# Editing a minibinder against an Immunity protein 63 domain

The starting design was a helical minibinder of 67 residues, set against an Immunity protein 63 domain-containing protein from the TACK group.

Target sequence: MNIIIKGLTGVEKISKLSKLNIRRRRALIEYLIREDFSRYGFKQVDLNISGDSERISISDDSPIIISFDISYASDYKEDAYTWCYVDFIINKPNIEIPDELKGTFTRYVDSKHKRIFWRHRMLTRIIDMDMAVEHIIKTRDKLLELLNEYDVEL

Starting binder: MEELAKEIGREVIERYGFKDLSAILSTERGFDALAKVAKERGLSPREILEIQNILYDVKLDEVRERR

Most of the contact came from the binder's fourth helix, which lay along the target helix running from M131 to Y150. Binder Y56 also reached H120 and M122 on a target strand, while E28 and F31, on the binder's third helix, rested against target W83.

Nothing here was measured in a lab: structures and binding effects alike are computational predictions. Each round edited the best design so far, called the parent, and only improvements were carried forward.

## Round 1: Y56W

Binder Y56, in helix 4, hydrogen-bonded to target H120 and lay against M122 and H135. Next to the parent, the Y56W variant was predicted to bind worse. Tryptophan kept those interactions and added packing against target H120 and R121, so the contacts did not explain the loss. The larger ring may have fitted less comfortably.

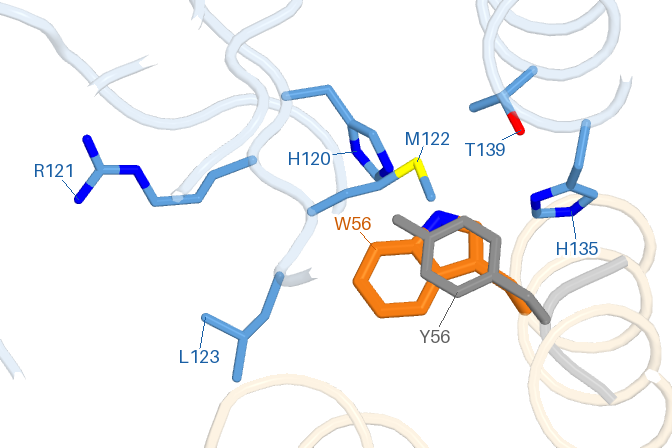
Y56W near target H120, R121, M122 and H135, with the old side chain in gray, the new one in orange and target residues in blue. Throughout, dashed lines are the polar contacts of just the one model drawn; the text counts only contacts that most of the models share.

## Round 2: D57L and K59F

In helix 4, binder D57 hydrogen-bonded to target H135 and formed salt bridges with K138 and K142, while binder K59 had no lasting contact. The D57L and K59F variant was predicted to lose a great deal of affinity. It could not be placed reliably on the target. Leucine may have left polar partners unsatisfied, but either edit could have been responsible.

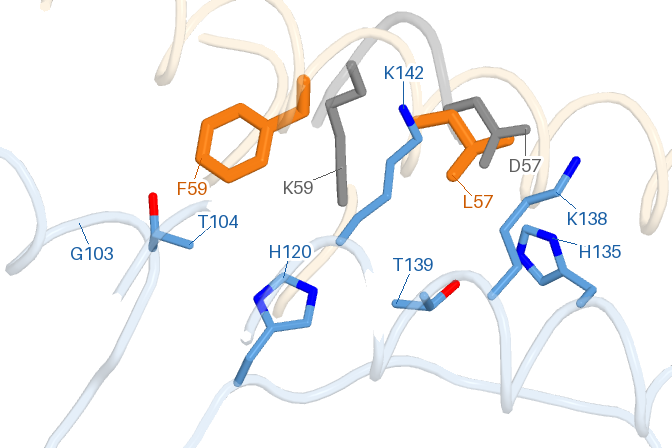
D57L and K59F, with target T104, H120, H135, K138 and K142.

## Round 3: D32Y

Binder D32, in helix 3, only grazed target W83. D32Y came out as a roughly neutral edit for predicted binding, and the parent stayed. Tyrosine packed against W83, and binder F31 reached target T124. Meanwhile, binder Y56 moved its hydrogen bond from target H120 to the L123 backbone and lost its packing with H135. The gains and losses may have cancelled.

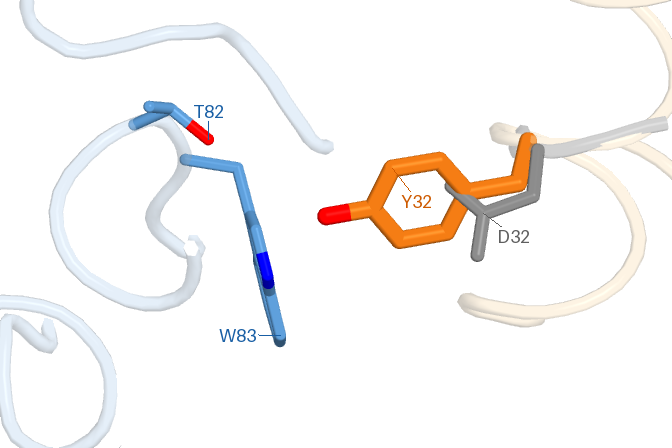
D32Y beside target T82 and W83, with the old binder laid onto the new pose.

## Round 4: R66N

Binder R66, at the end of helix 4, brushed target E100 and Y150. Compared with the parent, R66N bound worse in the prediction. Asparagine found no consistent partner. Arginine's reach and positive charge may have helped near the acidic E100, even without close contact.

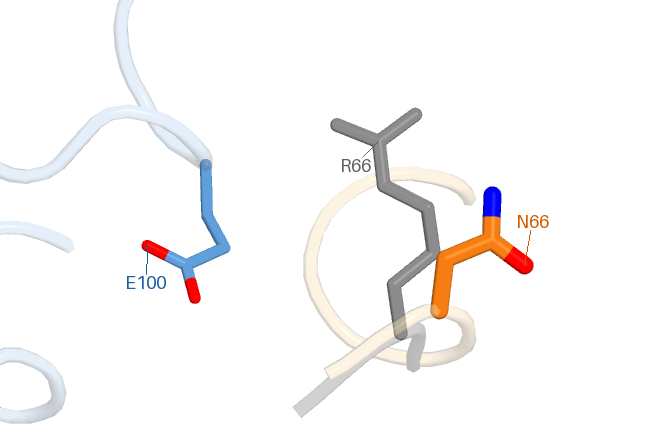
R66N, shown with target E100.

## Round 5: Y56L

This edit returned to binder Y56, the ring touching target H120, M122 and H135. The Y56L variant was expected to lose affinity heavily, and no dependable bound arrangement emerged. Leucine has neither a flat ring nor a side-chain hydrogen bond to offer. Taken with round 1, this suggested a site suited to a polar aromatic of about tyrosine's size.

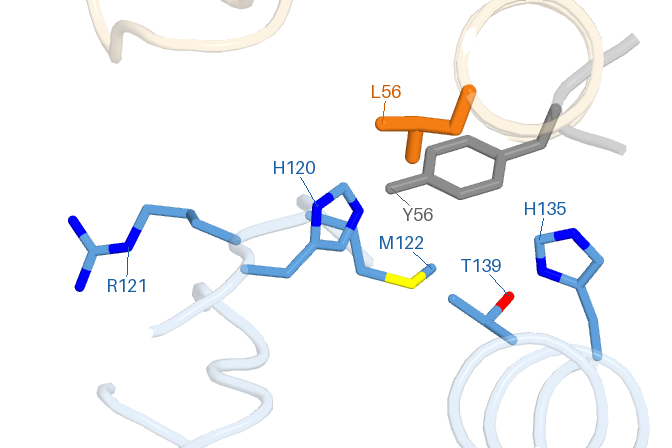
Y56L, with target H120, M122, H135 and T139.

## Round 6: L60V

Binder L60, in helix 4, nestled against target K142 and L143. L60V was a large downgrade to computed binding. The variant's position on the target was too uncertain to read contacts from. Valine is shorter and less favorable in helices, so it may have left a gap or unsettled helix 4.

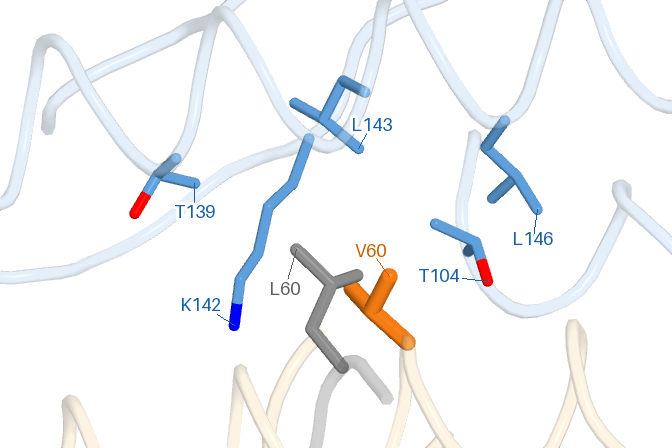
L60V, with target T139, K142, L143 and L146.

## Round 7: D32N

D32N swapped the binder's acid at the edge of target W83 for a neutral amide. Beside the parent, the variant was predicted to bind less well. Asparagine skimmed W83 just as aspartate had, so the contacts gave no explanation. Perhaps losing the charge carried a cost that tyrosine's packing had offset in round 3.

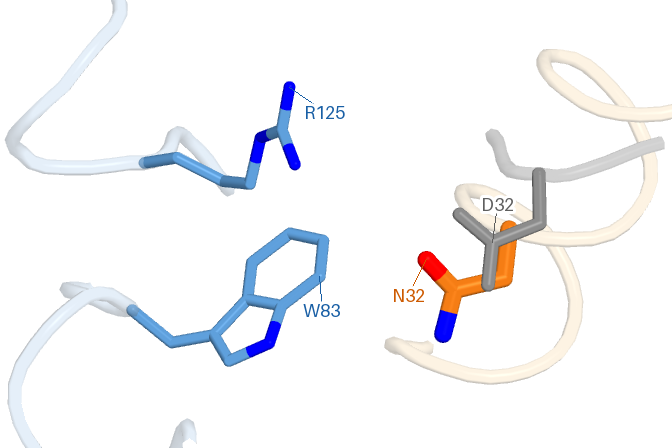
D32N near target W83 and R125.

## Round 8: D57H

Binder D57, the partner of target H135, K138 and K142, was now edited alone. The D57H variant suffered a steep drop in predicted affinity. Histidine hydrogen-bonded to target H135 and T139 and packed against H135, K138 and K142, but the salt bridges were gone. Binder N53 also lost its backbone hydrogen bond with H135, and binder R64 sat close to the likewise positive target K142. Together, these costs may have outweighed the new packing.

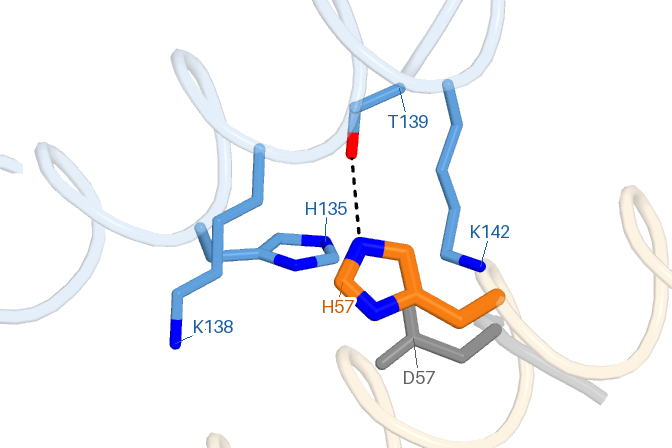
D57H among target H135, K138, T139 and K142.

## Round 9: L49I and R64K

Toward opposite ends of helix 4, binder L49 leaned on target M131, and binder R64 formed salt bridges with target E145 and E149. Together, L49I and R64K were a downgrade to modelled binding. Isoleucine kept M131 and added target D128, while lysine paired only with E145. Losing the E149 bridge was a plausible cause, though neither edit was tested alone.

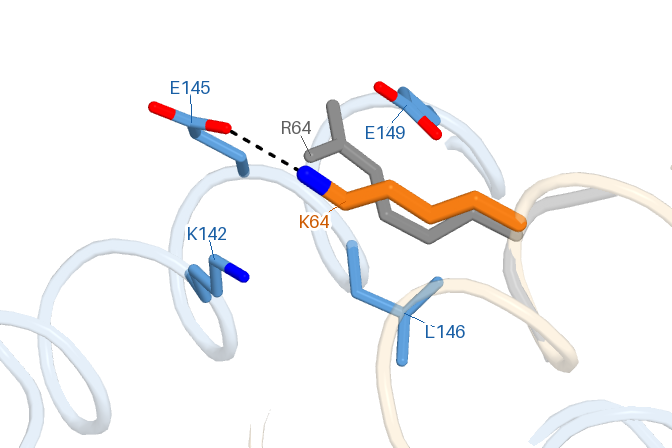
R64K, with target K142, E145, L146 and E149.

## Round 10: N53M

Binder N53, in helix 4, packed against target H135 and hydrogen-bonded to it through both side chain and backbone. N53M was predicted to bind about as well as the parent and was not kept. Methionine retained the packing and the backbone bond, suggesting that the side-chain hydrogen bond was dispensable.

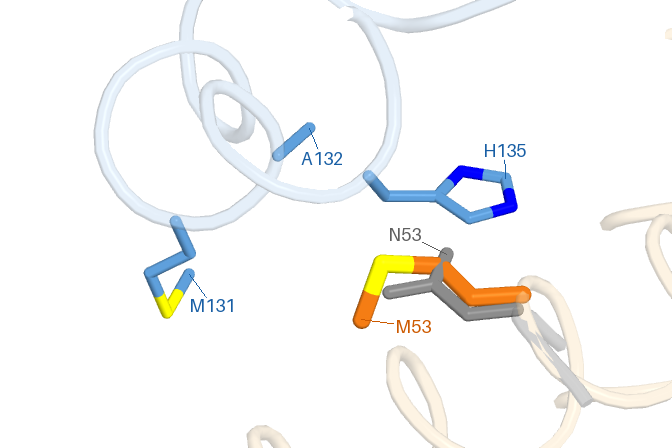
N53M beside target M131, A132 and H135.

## Round 11: S26L

Binder S26, in helix 2, made only glancing contact with target L123. The S26L variant was predicted to gain affinity and became the parent.

Leucine packed against target R121 and M122, and its backbone hydrogen-bonded to Y85. Binder F31 shifted from target L123 to R125, and binder Y56 traded its hydrogen bond with target H120 for one with the L123 backbone. The larger nonpolar side chain probably helped helix 2 settle against the target's strands.

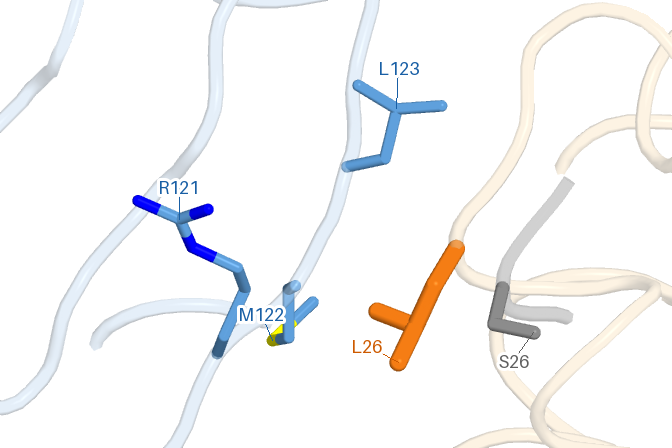
S26L near target R121, M122 and L123.

## Round 12: L49Q and D57Y

In the new parent, binder L49 touched target D128 and M131, while binder D57 still hydrogen-bonded to target H135 and paired with K138 and K142. L49Q with D57Y was a large upgrade to predicted binding, and both edits joined S26L in the parent.

Glutamine stayed against M131. Tyrosine kept the H135 hydrogen bond and packed against H135, K138 and K142. Elsewhere, binder R46 gained a salt bridge with target D128, and binder F31 and Y56 regained target L123 and H120, respectively. Binder L26 lost its contacts from the previous round.

A tyrosine ring can lie along the nonpolar stems of lysines, and glutamine may have suited the surroundings of the acidic D128. Neither edit could take the credit alone, however. Histidine had made similar contacts at position 57 and fared badly, so those contacts were not a full explanation.

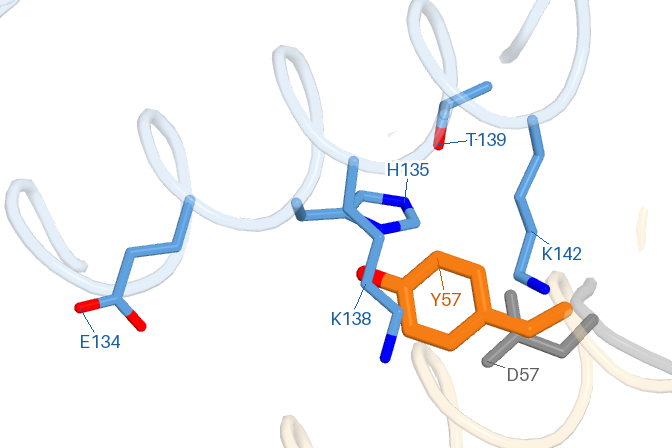
D57Y among target E134, H135, K138, T139 and K142.

## Round 13: L60M

Binder L60 now rested against target K142. Next to the parent, L60M was computed to bind far worse. Methionine touched target L143 instead, while binder Y56 and V63 lost their packing with target T139 and L146, respectively. Since both shorter and longer side chains had done poorly, leucine's shape probably helped seat the helix.

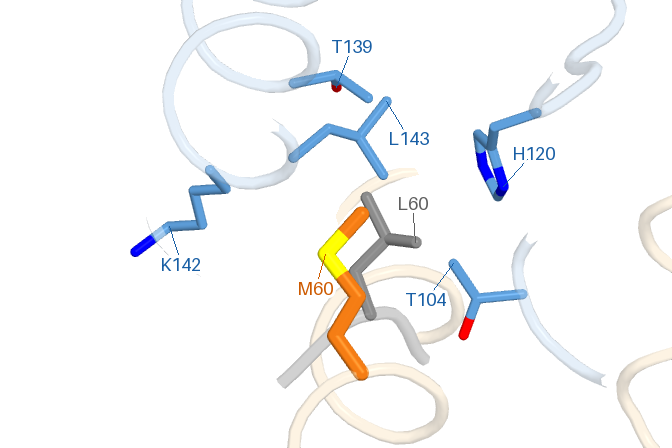
L60M, with target T139, K142 and L143.

## Round 14: F31L

Binder F31, in helix 3, sat against target W83 and L123. The F31L variant was expected to lose affinity. Leucine touched the same residues, so no missing partner explained the result. A flat aromatic ring may have covered the tryptophan more fully.

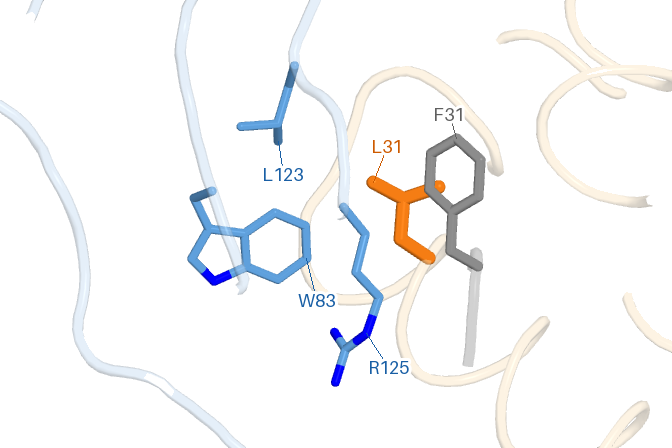
F31L beside target W83, L123 and R125.

## Round 15: V63I and R67F

Binder V63, in helix 4, packed against target L146 and made a backbone hydrogen bond to Y150. The binder's terminal R67 lay on Y150 and hydrogen-bonded to the backbone of target E149. V63I with R67F amounted to a major downgrade in the prediction.

Isoleucine kept L146, and phenylalanine touched target E100 and Y150, but the hydrogen bonds disappeared. That loss, or a nonpolar ring beside the acidic E100, may have hurt. The edits' effects could not be separated.

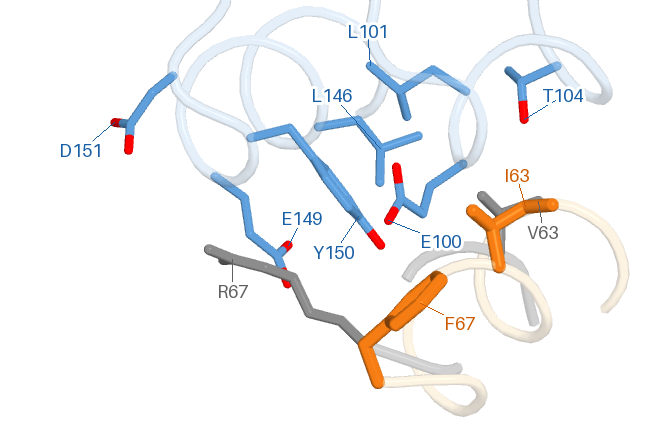
V63I and R67F, with target E100, L146, E149 and Y150.

## Round 16: E50F and R64N

In helix 4, binder E50 scarcely reached target M131, while binder R64 bridged to target E145 and E149 and packed against L146 and E149. The E50F and R64N variant was predicted to bind much more weakly than the parent. No trustworthy placement was found. A short, neutral asparagine could not replace arginine's salt bridges, a possible cause, though E50F may also have contributed.

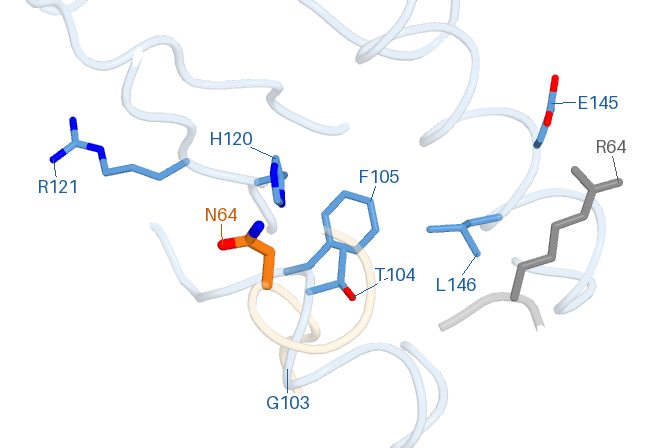
R64N with target T104, H120, E145 and L146, the variant laid onto the earlier design's pose.

## The final design

The best design came from round 12. It carried S26L, L49Q and D57Y and was predicted to bind far better than the start, with a confidently modelled interface.

Final binder: MEELAKEIGREVIERYGFKDLSAILLTERGFDALAKVAKERGLSPREIQEIQNILYYVKLDEVRERR

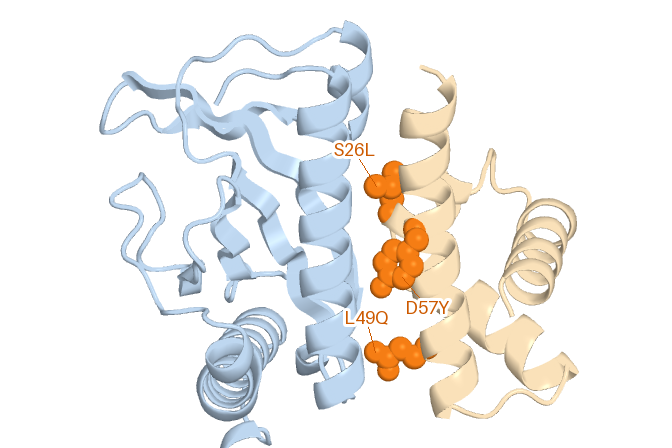
The whole final complex, with the target in pale blue, the binder in pale orange and the side chains changed by S26L, L49Q and D57Y as orange spheres.

## What this target wants from a binder

The predictions favored a helix laid along the target from M131 to Y150, with closely fitted side chains at its center. Tyrosine suited binder position 56, between target H120, M122 and H135, and leucine suited position 60, against target K142. Tyrosine at 57, beside target H135, K138 and K142, was favored in combination with glutamine at 49. Position 53 accepted either asparagine or methionine.

Complementary charges surrounded that center in the final model: binder R46 met target D128 and D130, binder D61 met target K142, binder R64 met target E145 and E149, and binder D32 met target K77. Toward the strands, the predictions preferred phenylalanine at binder position 31, against target W83, and leucine at 26, although that leucine's contacts did not persist.

The predictions argued against resizing binder Y56 or L60, removing the F31 ring, or placing histidine at 57 or asparagine at 32 or 66. D57L with K59F also fared badly, as did the paired edits that replaced R64, or V63 and R67. On that less direct evidence, they favored keeping valine and long, positive arginines where the binder's tail met target E145, L146, E149 and Y150.